Side-chain substitutions in a nanobody modelled against a bacterial DUF5348 protein

The target was a bacterial DUF5348 domain-containing protein.

Target sequence: MKRQGTMVTDEDSGRMDIRFGLLDYYGGLHCGECLDVLIDGEWVPTRIEMRDGWFLVGIQTDQLAGLIVRI

Starting nanobody (VHH), numbered sequentially along the chain: QWQLVESGGGLVQAGGSLRLSCTASGRSFSTYTFGWYRQTAGNEREWVAWIDRFGHTGYADSVKGRFTISRDNAKNTVYLQMNSLKPEDTAVYYCAAVDDRTSARDLSDSTLSWGQGTPVTVSS

Predicted structure:
């Protein structure tokens, strides 16, 4: 059962998170977590990691915030 | 200072439509995520719909296909178009907002802003 949401930045924690609703969040993403990202109408499996900034393995993007994801 | 003002509520017959508006005063409207909640007497506020600053939306199952949330950043206004209204949609409708840079975790969170509510009555 995957939940669809929007990837967001949490400035206080320095983590990426997923917003499912106004008060409903995944709770902060950790390195190695797998998720799907919506690219050009297709769900693409990926994994979030942190090196010099947060990134999705195999996904080229300027910004993670705003991506539609499911986890 | 920062205020949310709802309008557009009223009395409507079942099957009818209403459009609610939530106008925000102040700056930074474009960085906020907005939601509509509704409440009947003696019950908790029930989530209805939300829209983020990217234009992504979500709806409660009870309103999917009937309600549409939208936003106009130029007018600092969020809308809830309510179609095919049913008596069970009768409630006071509240606009809520949270800055995307903070996390509000529940309805009592002080970073969550609320409007005063606009009543909607759907008669059978």
């Amino acid at each position: 059962m995957k939940r669809q949401g929007t990837m967001v930045t949490d400035e206080d924690s320095g983590r990426m998170d997923i917003r499912f609703g106004l008060l409903d969040y995944y709770g902060g993403l950790h390195c190695g977590e797998c998720l799907d990202v919506l690219i050009d109408g297709e769900w693409v499996p990926t994994r979030i990691e942190m090196r010099d900034g947060w990134f999705l393995v195999g996904i080229q993007t300027d910004q993670l915030a705003g991506l539609i994801v499911r986890i | 200072q920062w205020q949310l003002v709802e309008s557009g509520g009223g009395l409507v017959q079942a099957g009818g439509s209403l459009r609610l508006s939530c106008t925000a005063s102040g700056r930074s409207f474009s960085t906020y995520t907005f939601g509509w909640y509704r409440q009947t007497a003696g019950n908790e506020r029930e989530w209805v719909a939300w829209i983020d600053r990217f234009g992504h939306t979500g709806y409660a199952d009870s309103v999917k296909g009937r309600f549409t949330i939208s936003r106009d950043n130029a007018k600092n206004t969020v809308y809830l178009q309510m179609n095919s209204l049913k008596p069970e949609d009768t409630a006071v409708y509240y606009c809520a907002a949270v800055d995307d840079r903070t996390s509000a975790r529940d309805l009592s969170d002080s970073t969550l802003s609320w409007g005063q509510g606009t009543p909607v009555t759907v008669s059978s």

All structures and effects were computed rather than measured, with each effect resting on how a predicted interface was scored.

1. H56D was predicted to impair binding relative to the starting nanobody, which remained the template, the best design so far. In CDR2, H56 had rested against target T6 and G66, whereas the mutant could not be placed reliably. A short, charged side chain may have suited this uncharged patch less well than a ring.

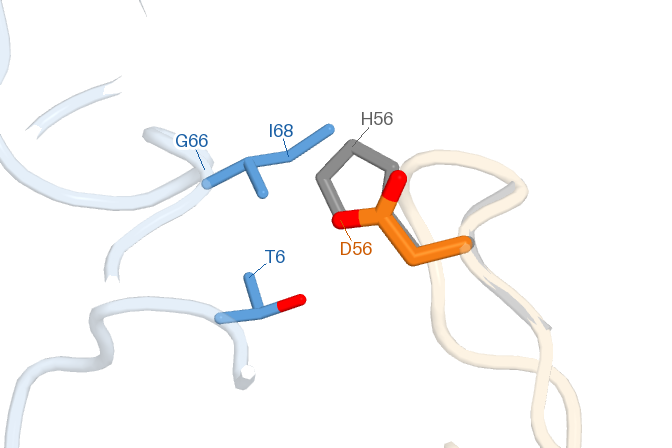
H56D overlaid on the template's pose, with the old side chain in gray, the new one in orange and target T6, G66 and I68 in blue. The close-ups each come from a single predicted structure, whose polar contacts are dashed; a bond that most other predictions lack is treated as absent in the text.

2. H56G/S103D/A104V was inferior by the score and gave no dependable binding mode. Glycine removed the ring beside target T6 and G66, while the CDR3 mutations replaced residues that had only grazed target D10 and Y25. Lost packing and repulsion between binder D103 and target D10 were both plausible, but could not be separated.

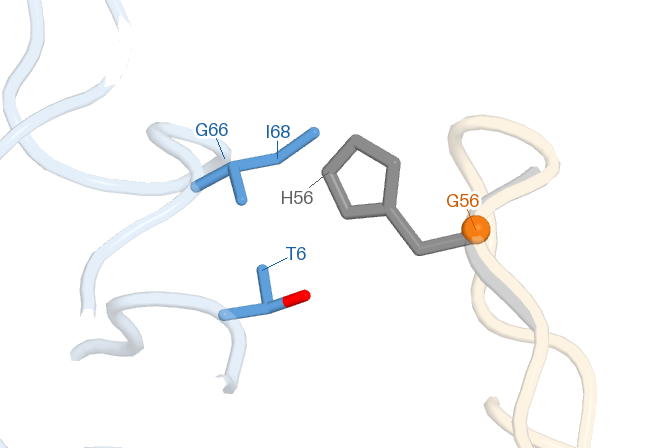
H56G overlaid on the template's pose beside target T6, G66 and I68.

3. G35F was expected to reduce affinity. G35 of CDR1 had just reached target L22, and the mutant's position on the target was uncertain. There was probably too little room for a phenyl ring at this site.

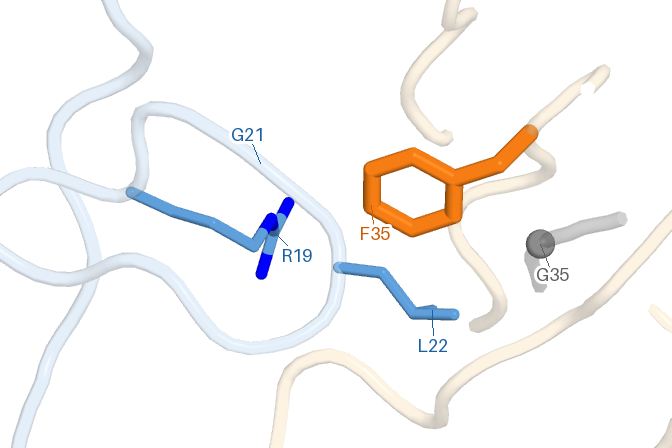
G35F with target R19, G21 and L22.

4. F54L was predicted to be harmless, and the template was left unchanged. Neither side chain at this CDR2 position touched the target consistently, which probably explained the tolerance.

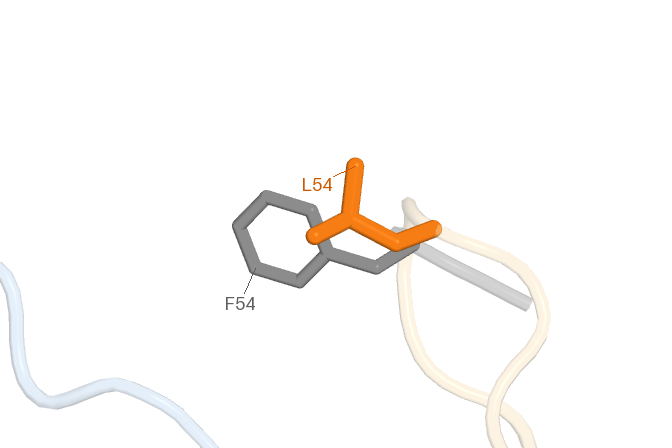
F54L, with the template laid onto the mutant's pose and no target residue near enough to draw.

5. S103N was superior by the score and became the template. The CDR3 serine had brushed target D10, and the asparagine formed no persistent contact, so the contacts did not explain the gain.

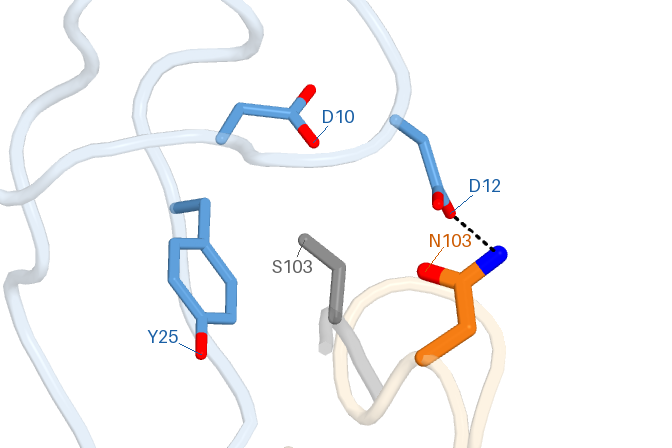
S103N with target D10, D12 and Y25.

6. V98Q was predicted to be very harmful. V98 of CDR3 had packed against target L22, and with glutamine no reliable complex emerged. A longer, polar side chain was presumably a poor partner for leucine, which offers an amide no side-chain hydrogen bonds in exchange for lost water.

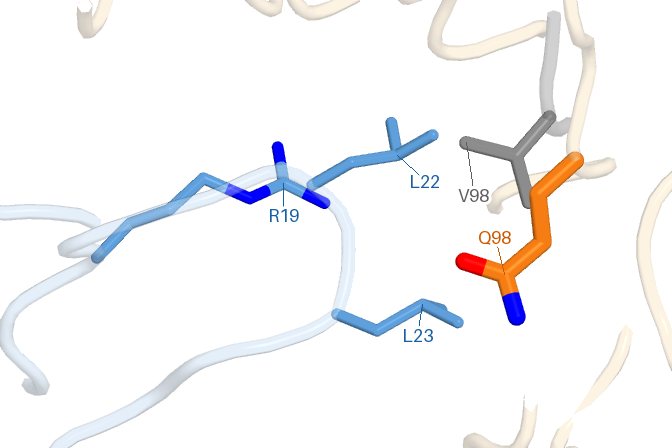
V98Q with target R19, L22 and L23.

7. N103R was expected to enhance affinity and was carried forward. Where asparagine had lacked a stable partner, arginine lay against target D10 and formed a salt bridge with it. Its length and positive charge appeared to suit the acidic stretch of target D10, E11 and D12.

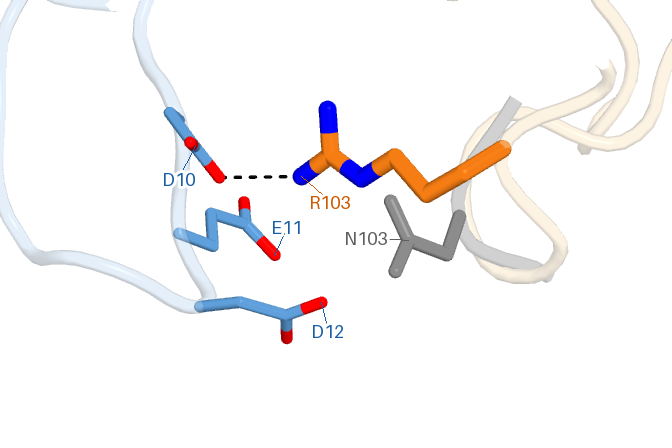
N103R with target D10, E11 and D12.

8. L107F was inferior by the score. The CDR3 leucine had made only marginal contact with target L23, whereas phenylalanine packed against target L23 and Y25. The added contact brought no advantage, and the cause of the decline was not evident.

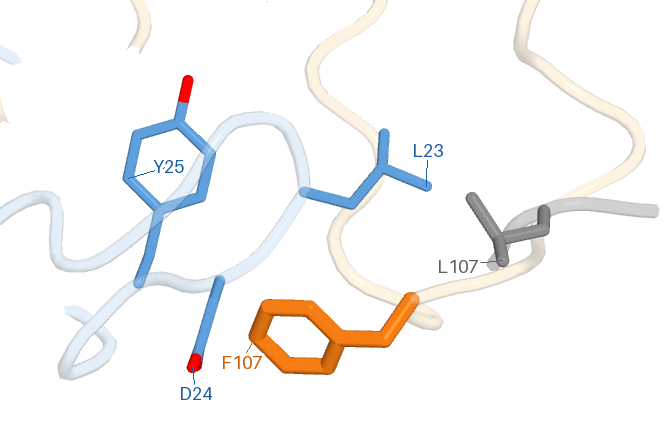
L107F beside target L23, D24 and Y25, with the template laid onto the mutant's pose.

9. T33V was predicted to impair binding severely. Both side chains at this CDR1 position lay against target R19 and L22. Since valine resembles threonine in shape but lacks its hydroxyl, the result suggested that polarity mattered beside the target's arginine.

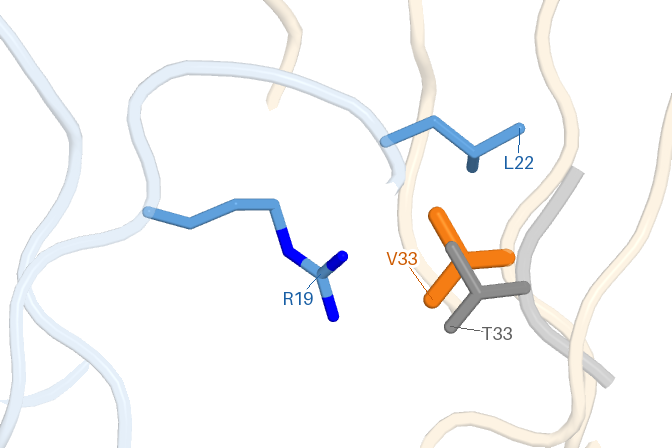
T33V with target R19 and L22.

10. T33D was predicted to be helpful and entered the template. Aspartate gave up the contact with target L22, but stayed against target R19 and added a salt bridge to it. Binder D100 in CDR3 lost its own bridge to that arginine, suggesting that position 33 was the better place from which to pair the charge.

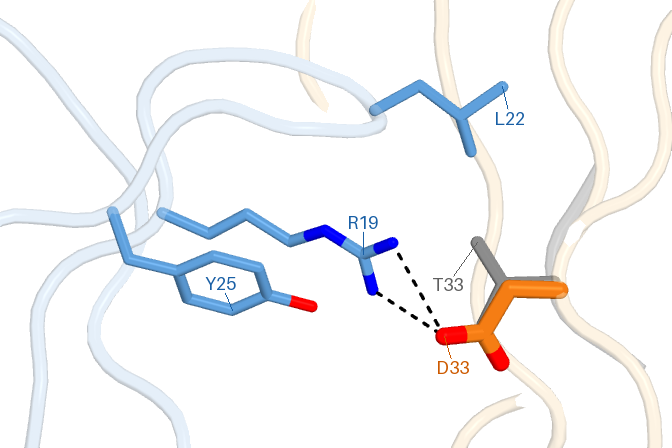
T33D with target R19, L22 and Y25.

11. With W50Y, affinity was expected to fall sharply. The CDR2 tryptophan had spanned target T6, R19, G21 and L22, while tyrosine met target F20, G21 and L22 in a shifted pose. Binder W47 also lost target G21, and binder H56 lost target A65 and G66. The broad indole ring thus seemed to hold the orientation on which neighbouring contacts depended.

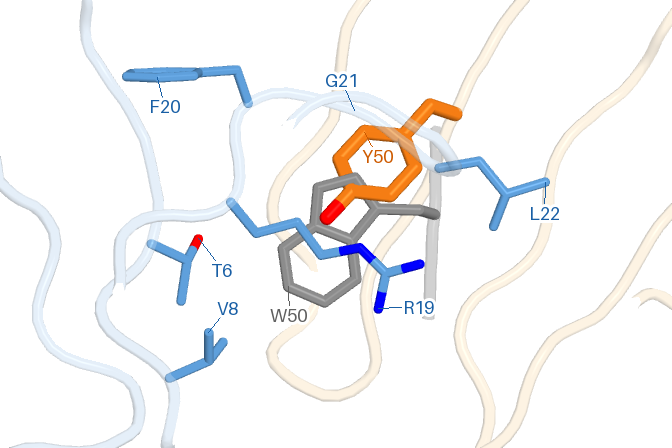
W50Y with target T6, V8, R19, F20, G21 and L22.

12. T57Y was about equivalent by the score and was not retained. Both residues at this CDR2 position made a backbone hydrogen bond to target T6, an interaction probably indifferent to the side chain.

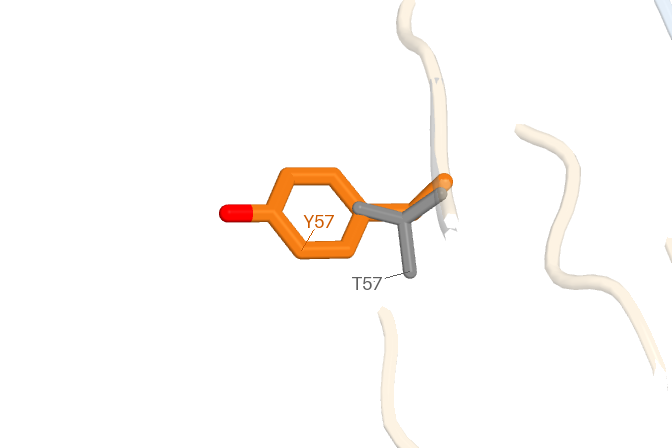
T57Y, with no target residue near enough to draw.

13. R53W/V98A/R103K was far inferior by the score and could not be positioned with confidence. In the template, R53 of CDR2 and R103 had formed salt bridges with target E11 and D10, respectively, and V98 had contacted target L22. The mutations removed one charge, reshaped another and shrank a hydrophobic side chain, any of which might have contributed.

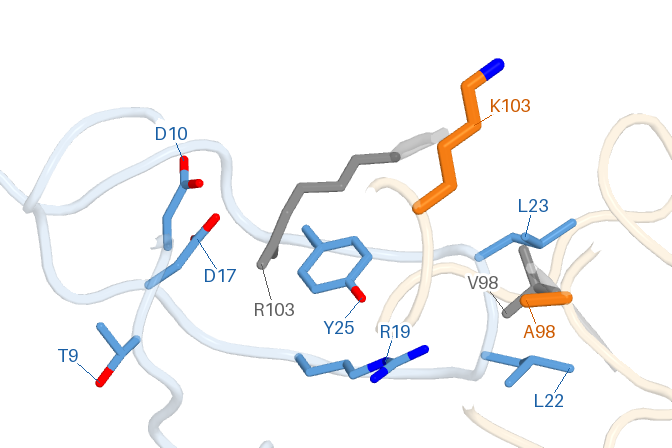
R103K and V98A overlaid on the template's pose, with target residues including D10, R19, L22 and L23.

14. D52Q/A96I/R103N was expected to reduce affinity greatly. Binder D52 had lightly touched target V8 and R19, and A96 had skimmed target L22. In a shifted pose, Q52 hydrogen-bonded to target Q4, I96 packed against target L22, and N103 replaced the salt bridge with hydrogen bonds to target D10 and Y25. However, binder W50 lost target T6 and R19, W47 lost target G21, and R53 approached the like-charged target R19. These costs may have outweighed the new bonds, although no single mutation could be blamed.

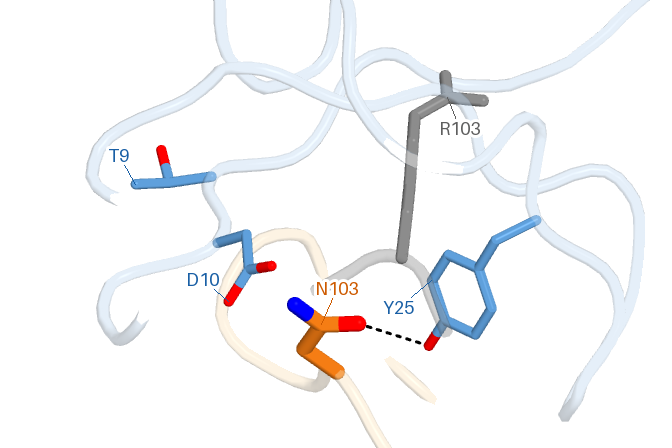
R103N beside target T9, D10 and Y25, with the template laid onto the mutant's pose.

15. W50Y/R103G/A104T was predicted to be strongly harmful, and its binding mode was unresolved. It removed the indole and the arginine paired with target D10, and enlarged an alanine at the edge of target L23 and Y25. W50Y had been very costly alone and may have sufficed here, leaving the other effects unknown.

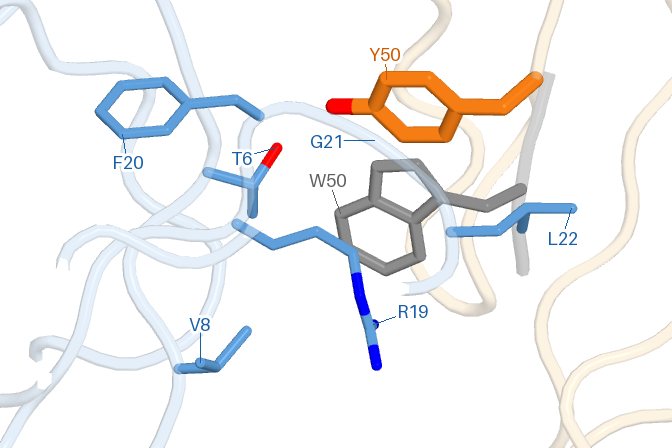
W50Y in the triple mutant, with target T6, V8 and R19 to L22.

16. For D33M, the prediction was a large impairment of binding. Methionine exchanged the salt bridge for packing against target R19, G21 and L22, and the nanobody moved. Binder D52 gained a hydrogen bond to target T6 and F54 reached target T6 and A65, but W47 lost target G21 and W50 lost target T6 and R19. The charge pair had probably helped to anchor the interface.

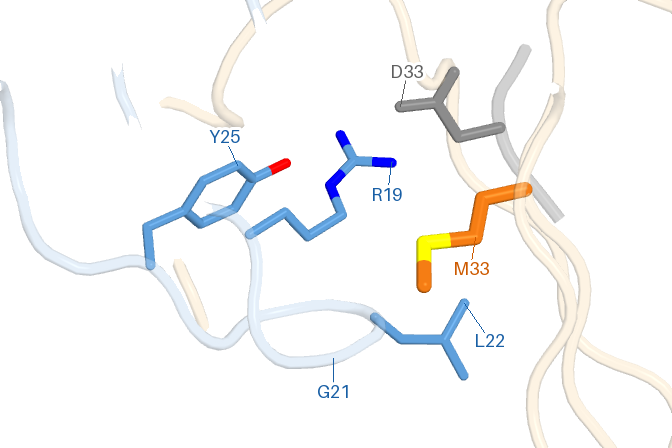
D33M with target R19, G21, L22 and Y25.

17. H56Y/L107S/D109E was predicted to improve binding, and all three mutations joined the template. Y56 kept the histidine's packing against target A65 and G66 and added a hydrogen bond to target Q63. S107 gave up the leucine's contact with target L23, and position 109 had no lasting contact before or after. The new hydrogen bond was a plausible source of the gain, but no mutant isolated it.

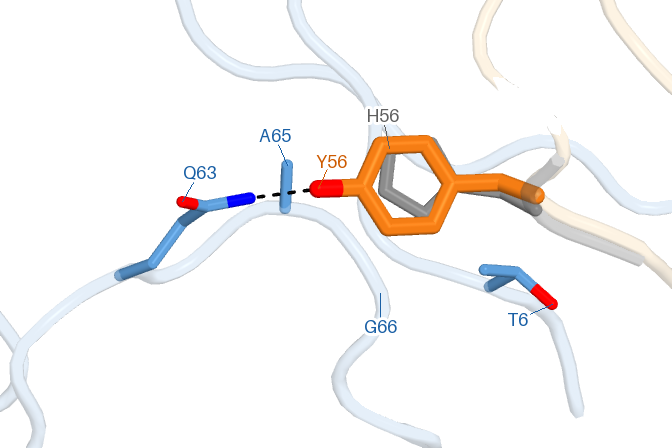
H56Y with target T6, Q63, A65 and G66.

18. D33V was markedly inferior by the score. Valine lay against target R19 and L22, and binder D100 resumed its salt bridge with R19. That substitute apparently could not compensate for the loss of the acid at position 33.

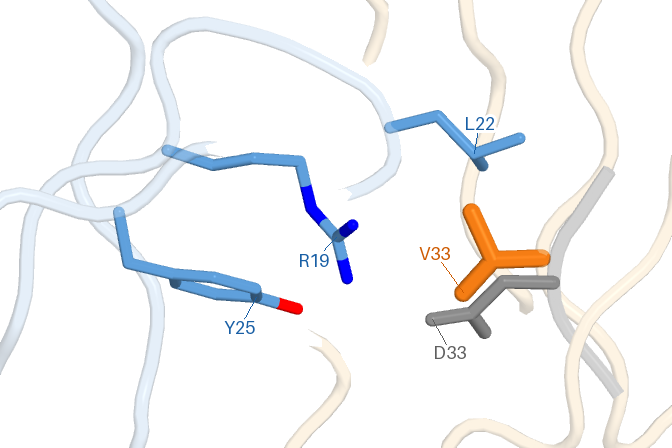
D33V with target R19, L22 and Y25.

The best design was mutant 17, which differed from the start by T33D/H56Y/S103R/L107S/D109E. It was far superior to the starting nanobody by the score, and its interface was predicted with confidence.

Final sequence: QWQLVESGGGLVQAGGSLRLSCTASGRSFSTYDFGWYRQTAGNEREWVAWIDRFGYTGYADSVKGRFTISRDNAKNTVYLQMNSLKPEDTAVYYCAAVDDRTRARDSSESTLSWGQGTPVTVSS

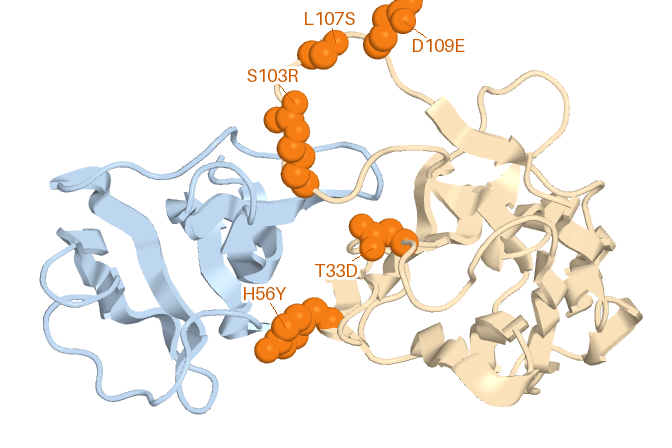
The final complex, with the target in pale blue, the nanobody in pale orange and side chains that differ from the start as orange spheres.

Overall, the predictions favored a packed centre supported by complementary charges. At binder position 33, facing target R19, aspartate was preferred to threonine, while valine and methionine fared very poorly. Position 50 favored tryptophan, spread across target T6, R19, G21 and L22. Position 98 favored the compact, nonpolar valine, which joined binder L112 against target L22 and L23. Framework Y37 and W47 extended this packing over target F20 to L22, although neither was varied.

Around that centre, the predictions favored arginine at binder position 103, which paired with target D12 in the final model and D10 earlier, alongside binder R53 paired with target E11. Position 56 appeared to suit a ring over target A65 and G66, possibly helped by a hydrogen bond to target Q63. The changes to avoid, as modelled, were a hydrophobic residue at binder position 33, a bulky ring at 35 or 107, a smaller ring at 50, aspartate at 56 and a longer polar side chain at 98. New contacts did not pay off in any mutant that drew binder W50 away from target T6 and R19.